Designing a nanobody against an MmcQ/YjbR family protein

How do you bind a surface that carries both kinds of charge? Our target is an MmcQ/YjbR family DNA-binding protein from Pseudonocardia, and the site is a set of helices and loops where acidic, basic and nonpolar side chains sit close together. A binder has to negotiate all three.

The target sequence: MAVIEDVRPLGAGLERSYQVYVRGRLKFRVKQIVYVAFSLDESVMGFAFPKEERAALVASEPHKFQMPSASDMRFNWVHADLAALDPTEARELVVDAWRMVVPKKLCRAYNLTHPNGPG

The starting nanobody: QVQLVESGGGLVQAGGSLRLSCAASGITSDIPSMGWYRQAPGKERELVAGIIIRRGSTYYADSVKGRFTISRDNAKNTVYLQMNSLKPEDTAVYYCAARASGSNSDTYWGQGTQVTVSS

Predicted complex (target, then binder):
Amino acid sequence: MAVIEDVRPLGAGLERSYQVYVRGRLKFRVKQIVYVAFSLDESVMGFAFPKEERAALVASEPHKFQMPSASDMRFNWVHADLAALDPTEARELVVDAWRMVVPKKLCRAYNLTHPNGPG
Amino acid sequence: QVQLVESGGGLVQAGGSLRLSCAASGITSDIPSMGWYRQAPGKERELVAGIIIRRGSTYYADSVKGRFTISRDNAKNTVYLQMNSLKPEDTAVYYCAARASGSNSDTYWGQGTQVTVSS
Repeated sequence: MAVIEDVRPLGAGLERSYQVYVRGRLKFRVKQIVYVAFSLDESVMGFAFPKEERAALVASEPHKFQMPSASDMRFNWVHADLAALDPTEARELVVDAWRMVVPKKLCRAYNLTHPNGPG
Repeated sequence: QVQLVESGGGLVQAGGSLRLSCAASGITSDIPSMGWYRQAPGKERELVAGIIIRRGSTYYADSVKGRFTISRDNAKNTVYLQMNSLKPEDTAVYYCAARASGSNSDTYWGQGTQVTVSS
């Protein structure tokens, strides 16, 4: 079962990534792109995910993943219940979301130094 | 140059089974997911099944859940789609797709394999 502290260090540690709070909600950004965001109670993690694939993801594991709010349906975005995830699973989702917002070269550089993922 | 080659399509009676294969070669960049899409005449291409390569997590469109299974052979860079309990509405050209990492990511597509399900 994952908590926000299992992924918080990635928000500042991943290349070009930084953390901000917007109205009390923690977000991870690259430039102006939010690729991870948390609910106020820190139980739900929103993260960048291809919108063409998310309905299938939610359908396959509905206890872990949920469709985003109506206003967010147009974005590459999906929700996870953190408590339904293992910490390793949560970290891999964050890194995959980050990979969507940085160039291929940074993705390759990350893989070379993390052959077994974020840990 | 990533190349994806599908095989295993054909004509099958309703209730029957087929197994599609997608062999990937020329992979030089990170490929976070692979999947199967299908396109029937007069319809838009739709996701059927996907796999998150690093995690092995699988997900499915609602219309195929419980009937289709995506799997991967890491040693052969090959992704499979086992299709059971086939229905006439499954008739389509099936495409293998590989999504590359990065903010300017490309999706690579195979040429497609025809699946025809007769009643």

No experiment stands behind these structures or binding outcomes; all are predictions. Residues are numbered sequentially along each chain, with no antibody numbering scheme. Every substitution is in the binder, and each step is compared with the current lead, initially the starting nanobody.

1. We begin in CDR2 with p.Arg55His. The arginine forms salt bridges with target Glu89 and Glu92. The variant comes out behind in the prediction. Histidine hydrogen-bonds to Glu89, and binder Tyr37 gains a hydrogen bond to target Glu53. The salt bridges are gone, though that need not be the cause.

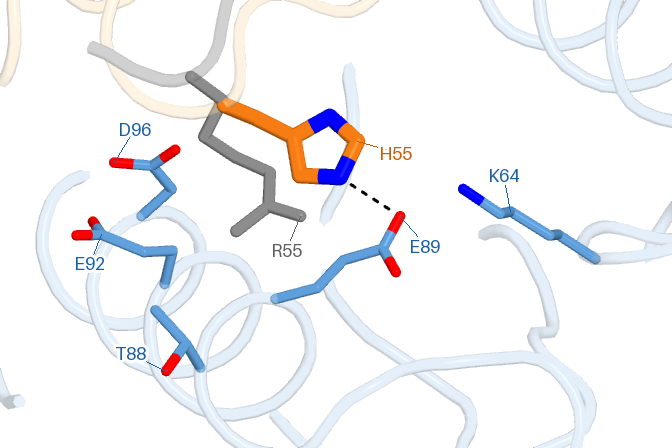
The p.Arg55His substitution, old side chain gray and new orange, with target residues including Glu89 and Glu92 in blue. Dashes in these pictures mark polar contacts in a single prediction; only those that persist from model to model count as bonds in the text.

2. In CDR3, p.Ser101Ile replaces a serine resting against target Arg99 and Cys107. Computed binding goes down sharply. The model cannot place this variant reliably, so we can only suspect that isoleucine is too bulky here.

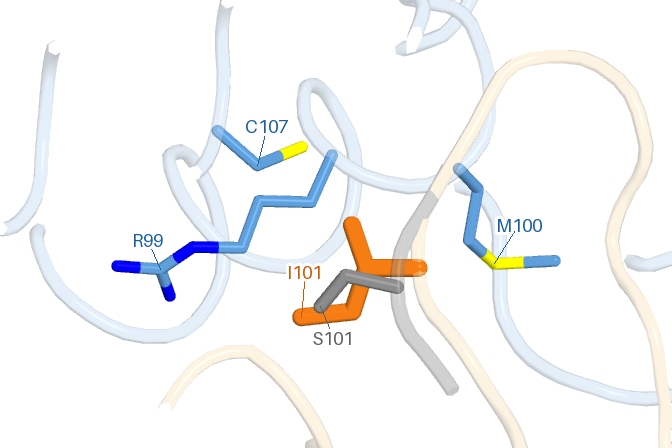
The p.Ser101Ile substitution beside target Arg99, Met100 and Cys107.

3. With p.Arg54Lys, we change a CDR2 arginine that hydrogen-bonds to target Asn111 and sits near the like charge of target Arg99. The variant is predicted to bind more weakly. Lysine keeps the repulsion but loses the hydrogen bond, which suggests that arginine's reach and guanidinium group matter.

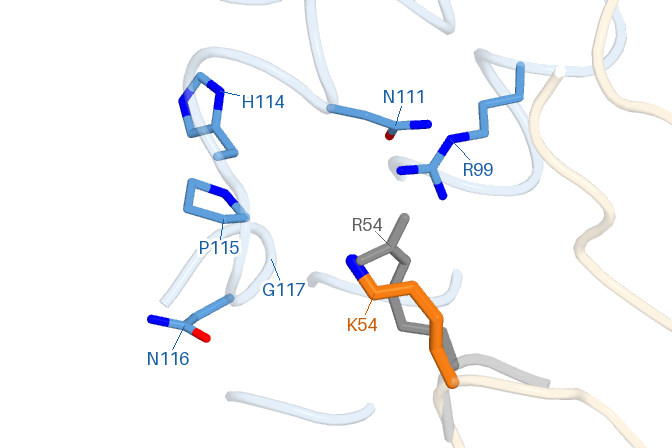
The p.Arg54Lys substitution near target Arg99, Asn111 and Pro115.

4. Next is p.Ser57Arg, at a CDR2 serine with no consistent target contact. The variant comes out far ahead in the prediction and becomes the current lead. Arginine forms salt bridges with target Glu61 and Glu89 and lies against Phe65, apparently outweighing repulsion from nearby Lys64. Binder Tyr37 also gains a hydrogen bond to target Glu53, and binder Arg55 a salt bridge to target Asp86.

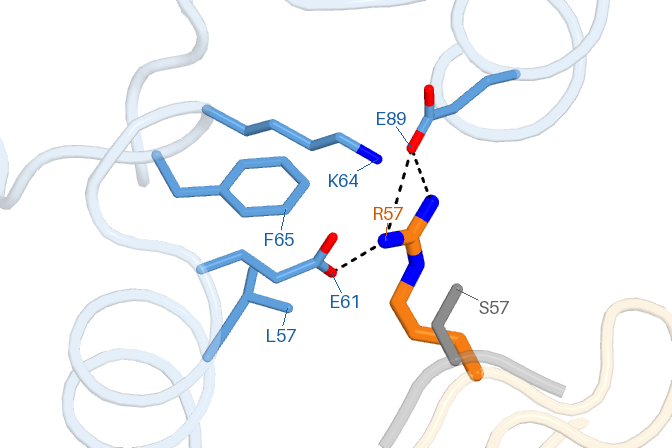
The p.Ser57Arg substitution among target Glu61, Lys64, Phe65 and Glu89.

5. Consider p.Tyr59Phe. This CDR2 tyrosine touches target Phe49, Glu53, Ala56 and Leu57, and hydrogen-bonds to Glu53. The change is expected to reduce affinity greatly. The ring keeps most of its neighbours but loses Phe49, and neither it nor binder Tyr37 now hydrogen-bonds to Glu53. That one hydroxyl seems to organize the polar network around the glutamate.

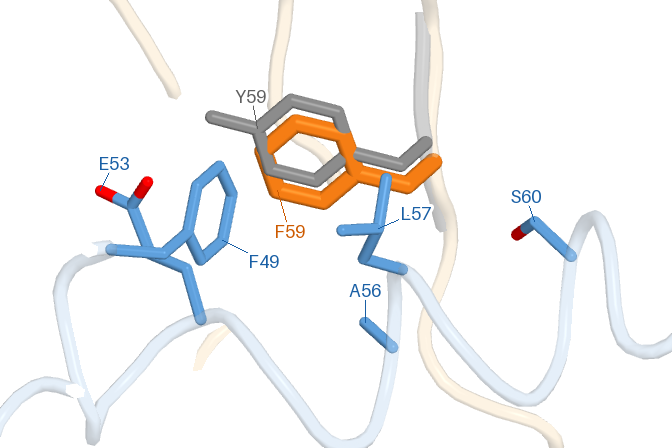
The p.Tyr59Phe substitution with target Phe49, Glu53, Ala56 and Leu57.

6. In CDR1, p.Asp30Met replaces an aspartate that pairs with target Arg99 and hydrogen-bonds to Asn111. By the model, this variant is much less likely to bind. Methionine settles against target Cys107 and Arg108, but nonpolar contact is probably a poor exchange for a negative charge on this basic stretch.

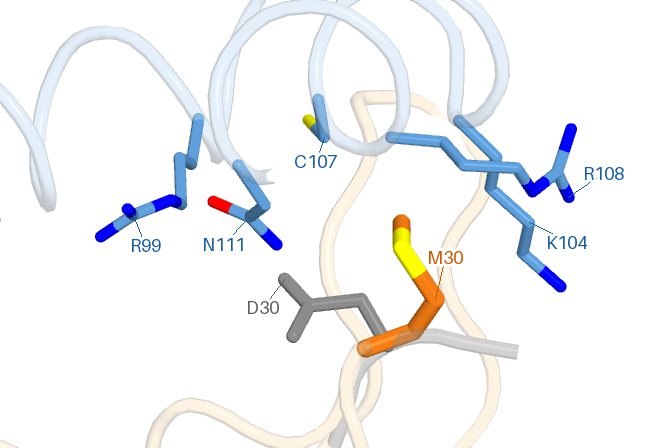
The p.Asp30Met substitution near target Arg99, Cys107, Arg108 and Asn111.

7. Back in CDR3, p.Gly102Lys alters a glycine whose backbone hydrogen-bonds to the backbone of target Arg99. Computed binding falls steeply. No dependable complex emerges; plausibly, such a close backbone approach leaves little room for a side chain.

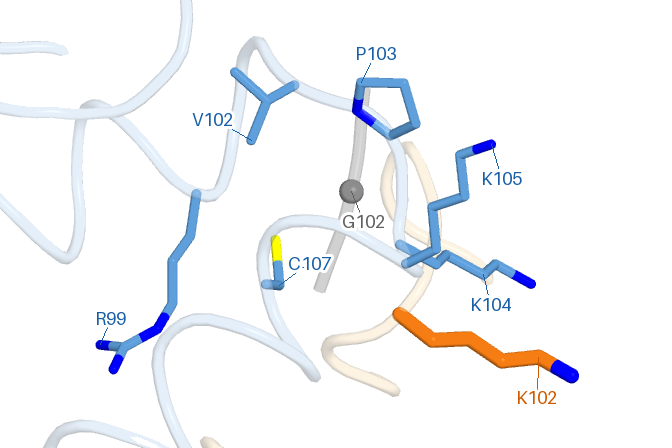
The p.Gly102Lys variant overlaid on the earlier pose, near target Arg99, Val102 and Lys104.

8. Now p.Arg55Lys. In the current lead, this arginine pairs with target Asp86 and Glu92 and touches Glu89. The prediction puts the variant behind. Lysine holds only Glu92, so keeping the positive charge does not appear sufficient to reproduce what arginine does.

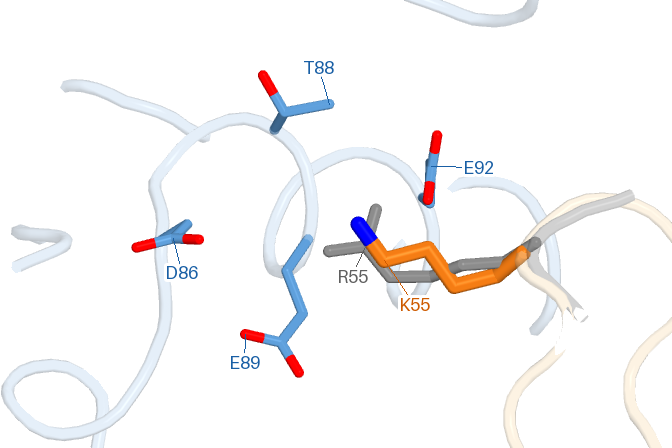
The p.Arg55Lys substitution facing target Asp86, Glu89 and Glu92.

9. The binder has its own Arg99, in CDR3, lying against target Pro50, and p.Arg99Val replaces it. The variant is predicted to bind far more weakly. Its position on the target is unresolved, though a short, branched side chain may simply fail to reach the proline.

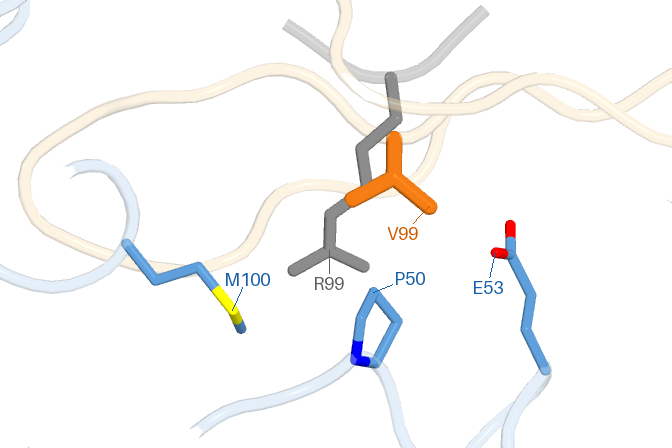
The p.Arg99Val substitution near target Pro50, Glu53 and Met100.

10. For p.Arg54Thr, the arginine is still near target Arg99 and now hydrogen-bonds to the backbone of Pro115. We get a large drop in computed binding. The model settles on no reliable arrangement. Any relief of repulsion seems to count for less than losing a long hydrogen-bond donor.

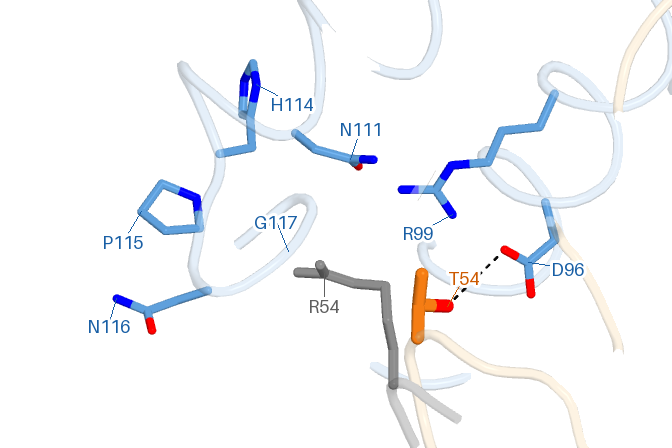
The p.Arg54Thr substitution near target Arg99, Asn111, His114 and Pro115.

11. In CDR1, p.Pro32Leu replaces a proline that has no regular partner on the target. This is expected to enhance affinity, and we carry it forward alongside Arg57. Leucine grazes target Asp96, Arg99 and Met100, while binder Ser101 regains a contact with target Arg99 that lapsed in step 4. These contacts are light, so freeing the loop from proline's constraint may contribute too.

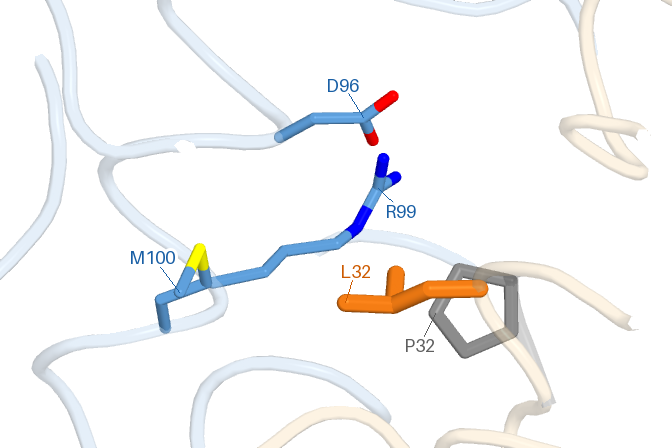
The p.Pro32Leu substitution beside target Asp96, Arg99 and Met100.

12. With p.Gly102Arg, we return to the glycine bonded to the backbone of target Arg99. The variant lands far behind in the prediction. Its backbone bond moves to target Met100, and the side chain touches Met100 and Val101. Binder Ser101 loses its contacts, and binder Asp30 its hydrogen bond to target Asn111. Accommodating a long side chain apparently displaces the loop.

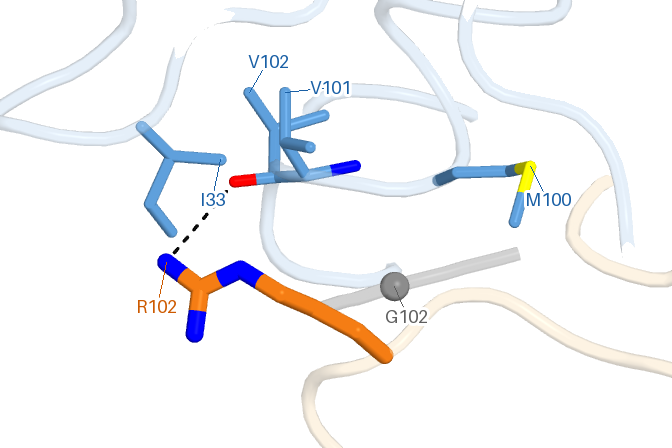
The p.Gly102Arg substitution near target Met100, Val101 and Val102, with the old binder overlaid on the new pose.

13. Next, p.Arg99Leu. The binder's arginine now pairs with target Glu52 as well as touching Pro50. The model makes this variant far less likely to bind. It offers no trustworthy structure, but like valine, leucine may lack the reach or shape this position needs.

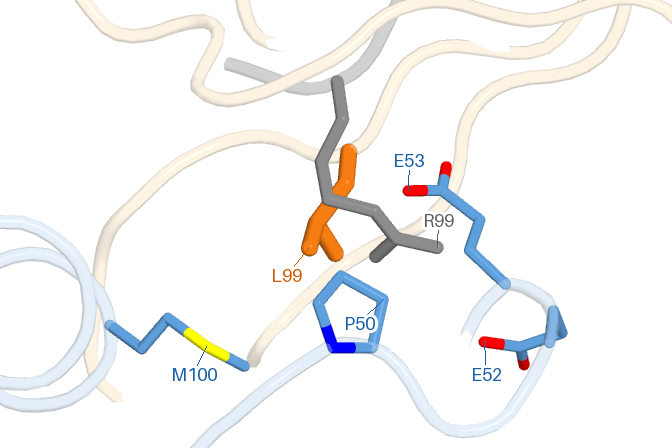
The p.Arg99Leu substitution near target Pro50, Glu52 and Glu53.

14. Further along CDR3 comes p.Ser103Glu. The serine touches target Val101 and Val102, with a hydrogen bond from backbone to backbone at Val102. Computed binding is essentially unchanged, so the current lead stays. Glutamate keeps these contacts and adds target Pro103. The main chain probably does the work here.

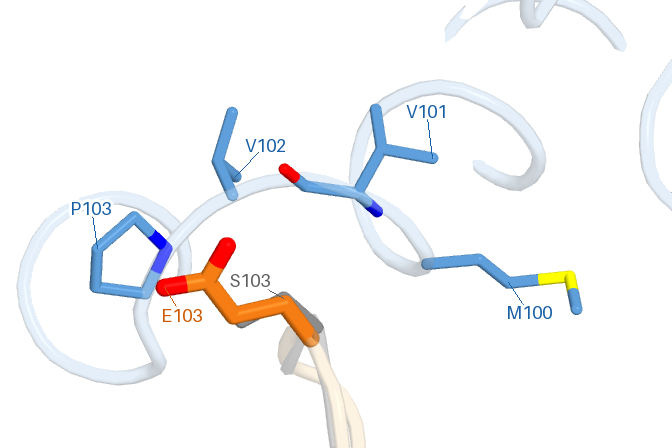
The p.Ser103Glu substitution along target Val101, Val102 and Pro103.

15. With p.Ser101Val, we revisit the serine against target Arg99 and Cys107. The prediction is about level, and serine stays. Valine keeps both neighbours and adds target Lys104, while binder Asp30 trades target Asn111 for a salt bridge with Arg108. Valine may fit where the larger isoleucine does not, although they were tried in different leads.

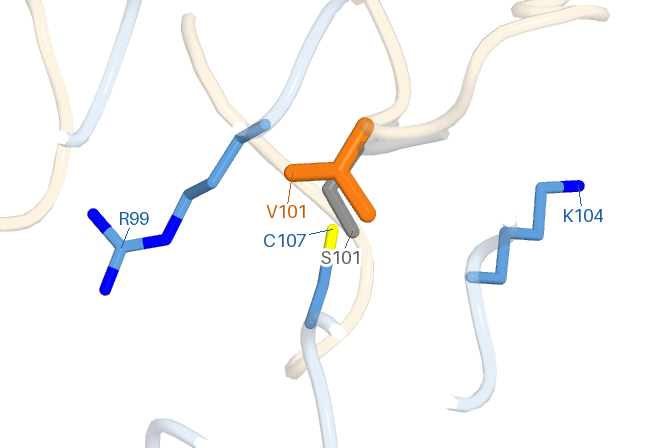
The p.Ser101Val substitution among target Arg99, Lys104 and Cys107.

16. Now p.Arg57Val, at the arginine that bridges target Glu61 and Glu89 and touches Phe65. The variant is predicted to bind much more weakly. Valine meets target Ala56 and Ser60 instead, and the nanobody shifts: binder Ser33 and Ile52 take up contacts with target Glu53 as Tyr37 and Leu47 let go. The arginine's salt bridges seem to fix the whole orientation.

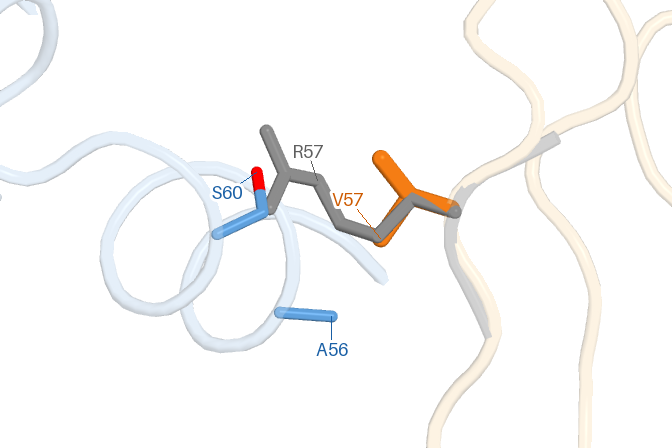
The p.Arg57Val substitution beside target Ala56 and Ser60, with the old binder overlaid on the new pose.

17. In CDR1, p.Ser33Arg replaces a serine that only brushes target Glu53. Expected affinity hardly moves, and the substitution is not kept. Arginine reaches target Pro50 but forms no salt bridge, which may explain why its charge earns nothing. Binder Asp30 again switches from target Asn111 to Arg108.

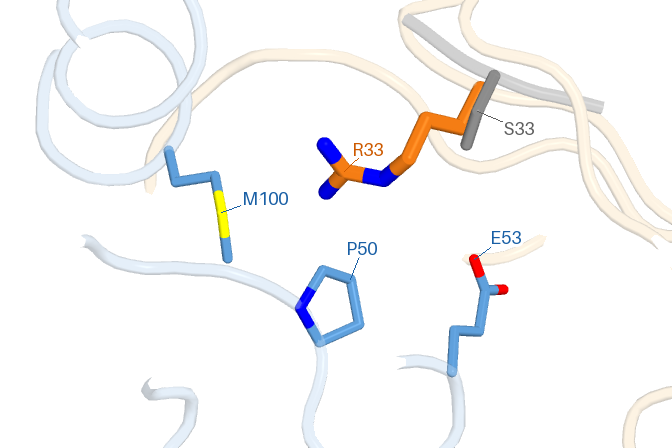
The p.Ser33Arg substitution near target Pro50, Glu53 and Met100.

18. With p.Arg55Ser, we replace an arginine that now pairs with target Asp86 and touches Glu89 and Glu92. The variant is predicted to bind more tightly and becomes the current lead. Serine makes only glancing contact with Glu92, and binder Asp30 exchanges target Asn111 for Arg108. That exchange also occurs in steps with no gain, so the contacts do not explain this result. In this lead, at least, position 55 appears not to need a salt bridge.

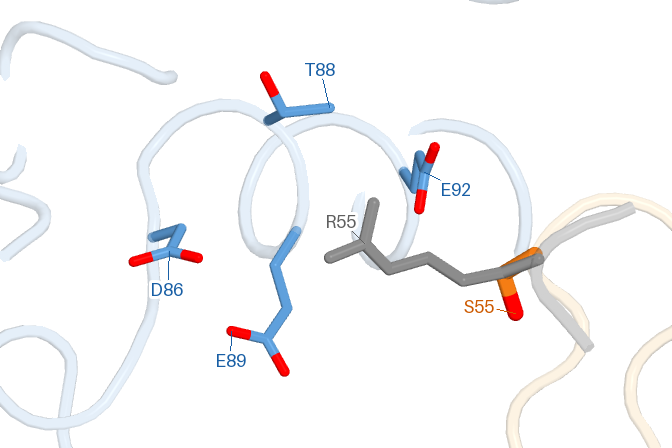
The p.Arg55Ser substitution facing target Asp86, Glu89 and Glu92.

19. In p.Arg99Tyr, we again change the binder arginine that touches target Pro50 and pairs with Glu52. The prediction is roughly a tie, so arginine stays. Tyrosine lies against target Pro50 and Met100. Elsewhere, binder Ile27, Ser33 and Ile52 gain contacts, while Leu32 and Tyr37 lose some. Perhaps a long side chain with a flat group matters more here than charge.

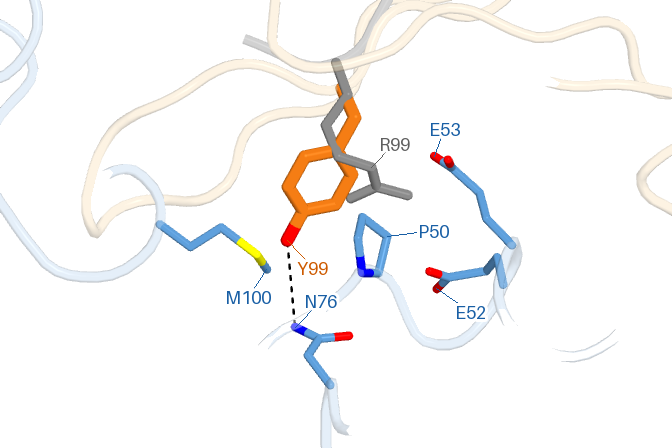
The p.Arg99Tyr substitution near target Pro50, Glu52 and Met100.

The best design carries p.Pro32Leu + p.Arg55Ser + p.Ser57Arg. It comes out far ahead of the start in the prediction, with a confidently modelled interface.

Its sequence: QVQLVESGGGLVQAGGSLRLSCAASGITSDILSMGWYRQAPGKERELVAGIIIRSGRTYYADSVKGRFTISRDNAKNTVYLQMNSLKPEDTAVYYCAARASGSNSDTYWGQGTQVTVSS

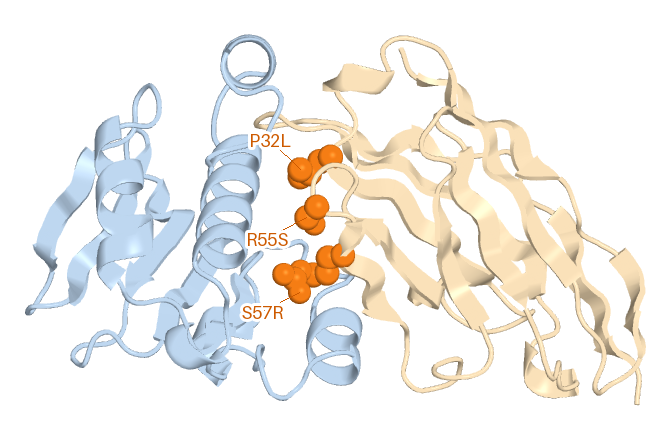
The final complex, target pale blue and binder pale orange, with side chains that differ from the start as orange spheres.

So what does this target want? In CDR2, the predictions favor arginine at 57 to span target Glu61 and Glu89, and tyrosine at 59, with its hydroxyl on target Glu53. Binder Tyr37 and Leu47 support that glutamate from the framework. Arginine is preferred at 54, where it reaches the target backbone around His114 and Pro115. At 55, serine fares better than arginine, while histidine and lysine fare worse in earlier leads.

In CDR1, the predictions favor aspartate at 30, facing the target's basic residues, and leucine at 32, against target Asp96 and Arg99. In CDR3, they favor arginine or tyrosine at 99 over target Pro50, a small residue at 101, and glycine at 102, so that the binder's backbone can pair with the target's. Positions 33 and 103 tolerate the larger, charged residues tried, without predicted gain.

The changes to avoid, by the model, are long side chains at 102, isoleucine at 101, valine or leucine at 99, and the loss of the polar groups at 30, 54, 57 and 59.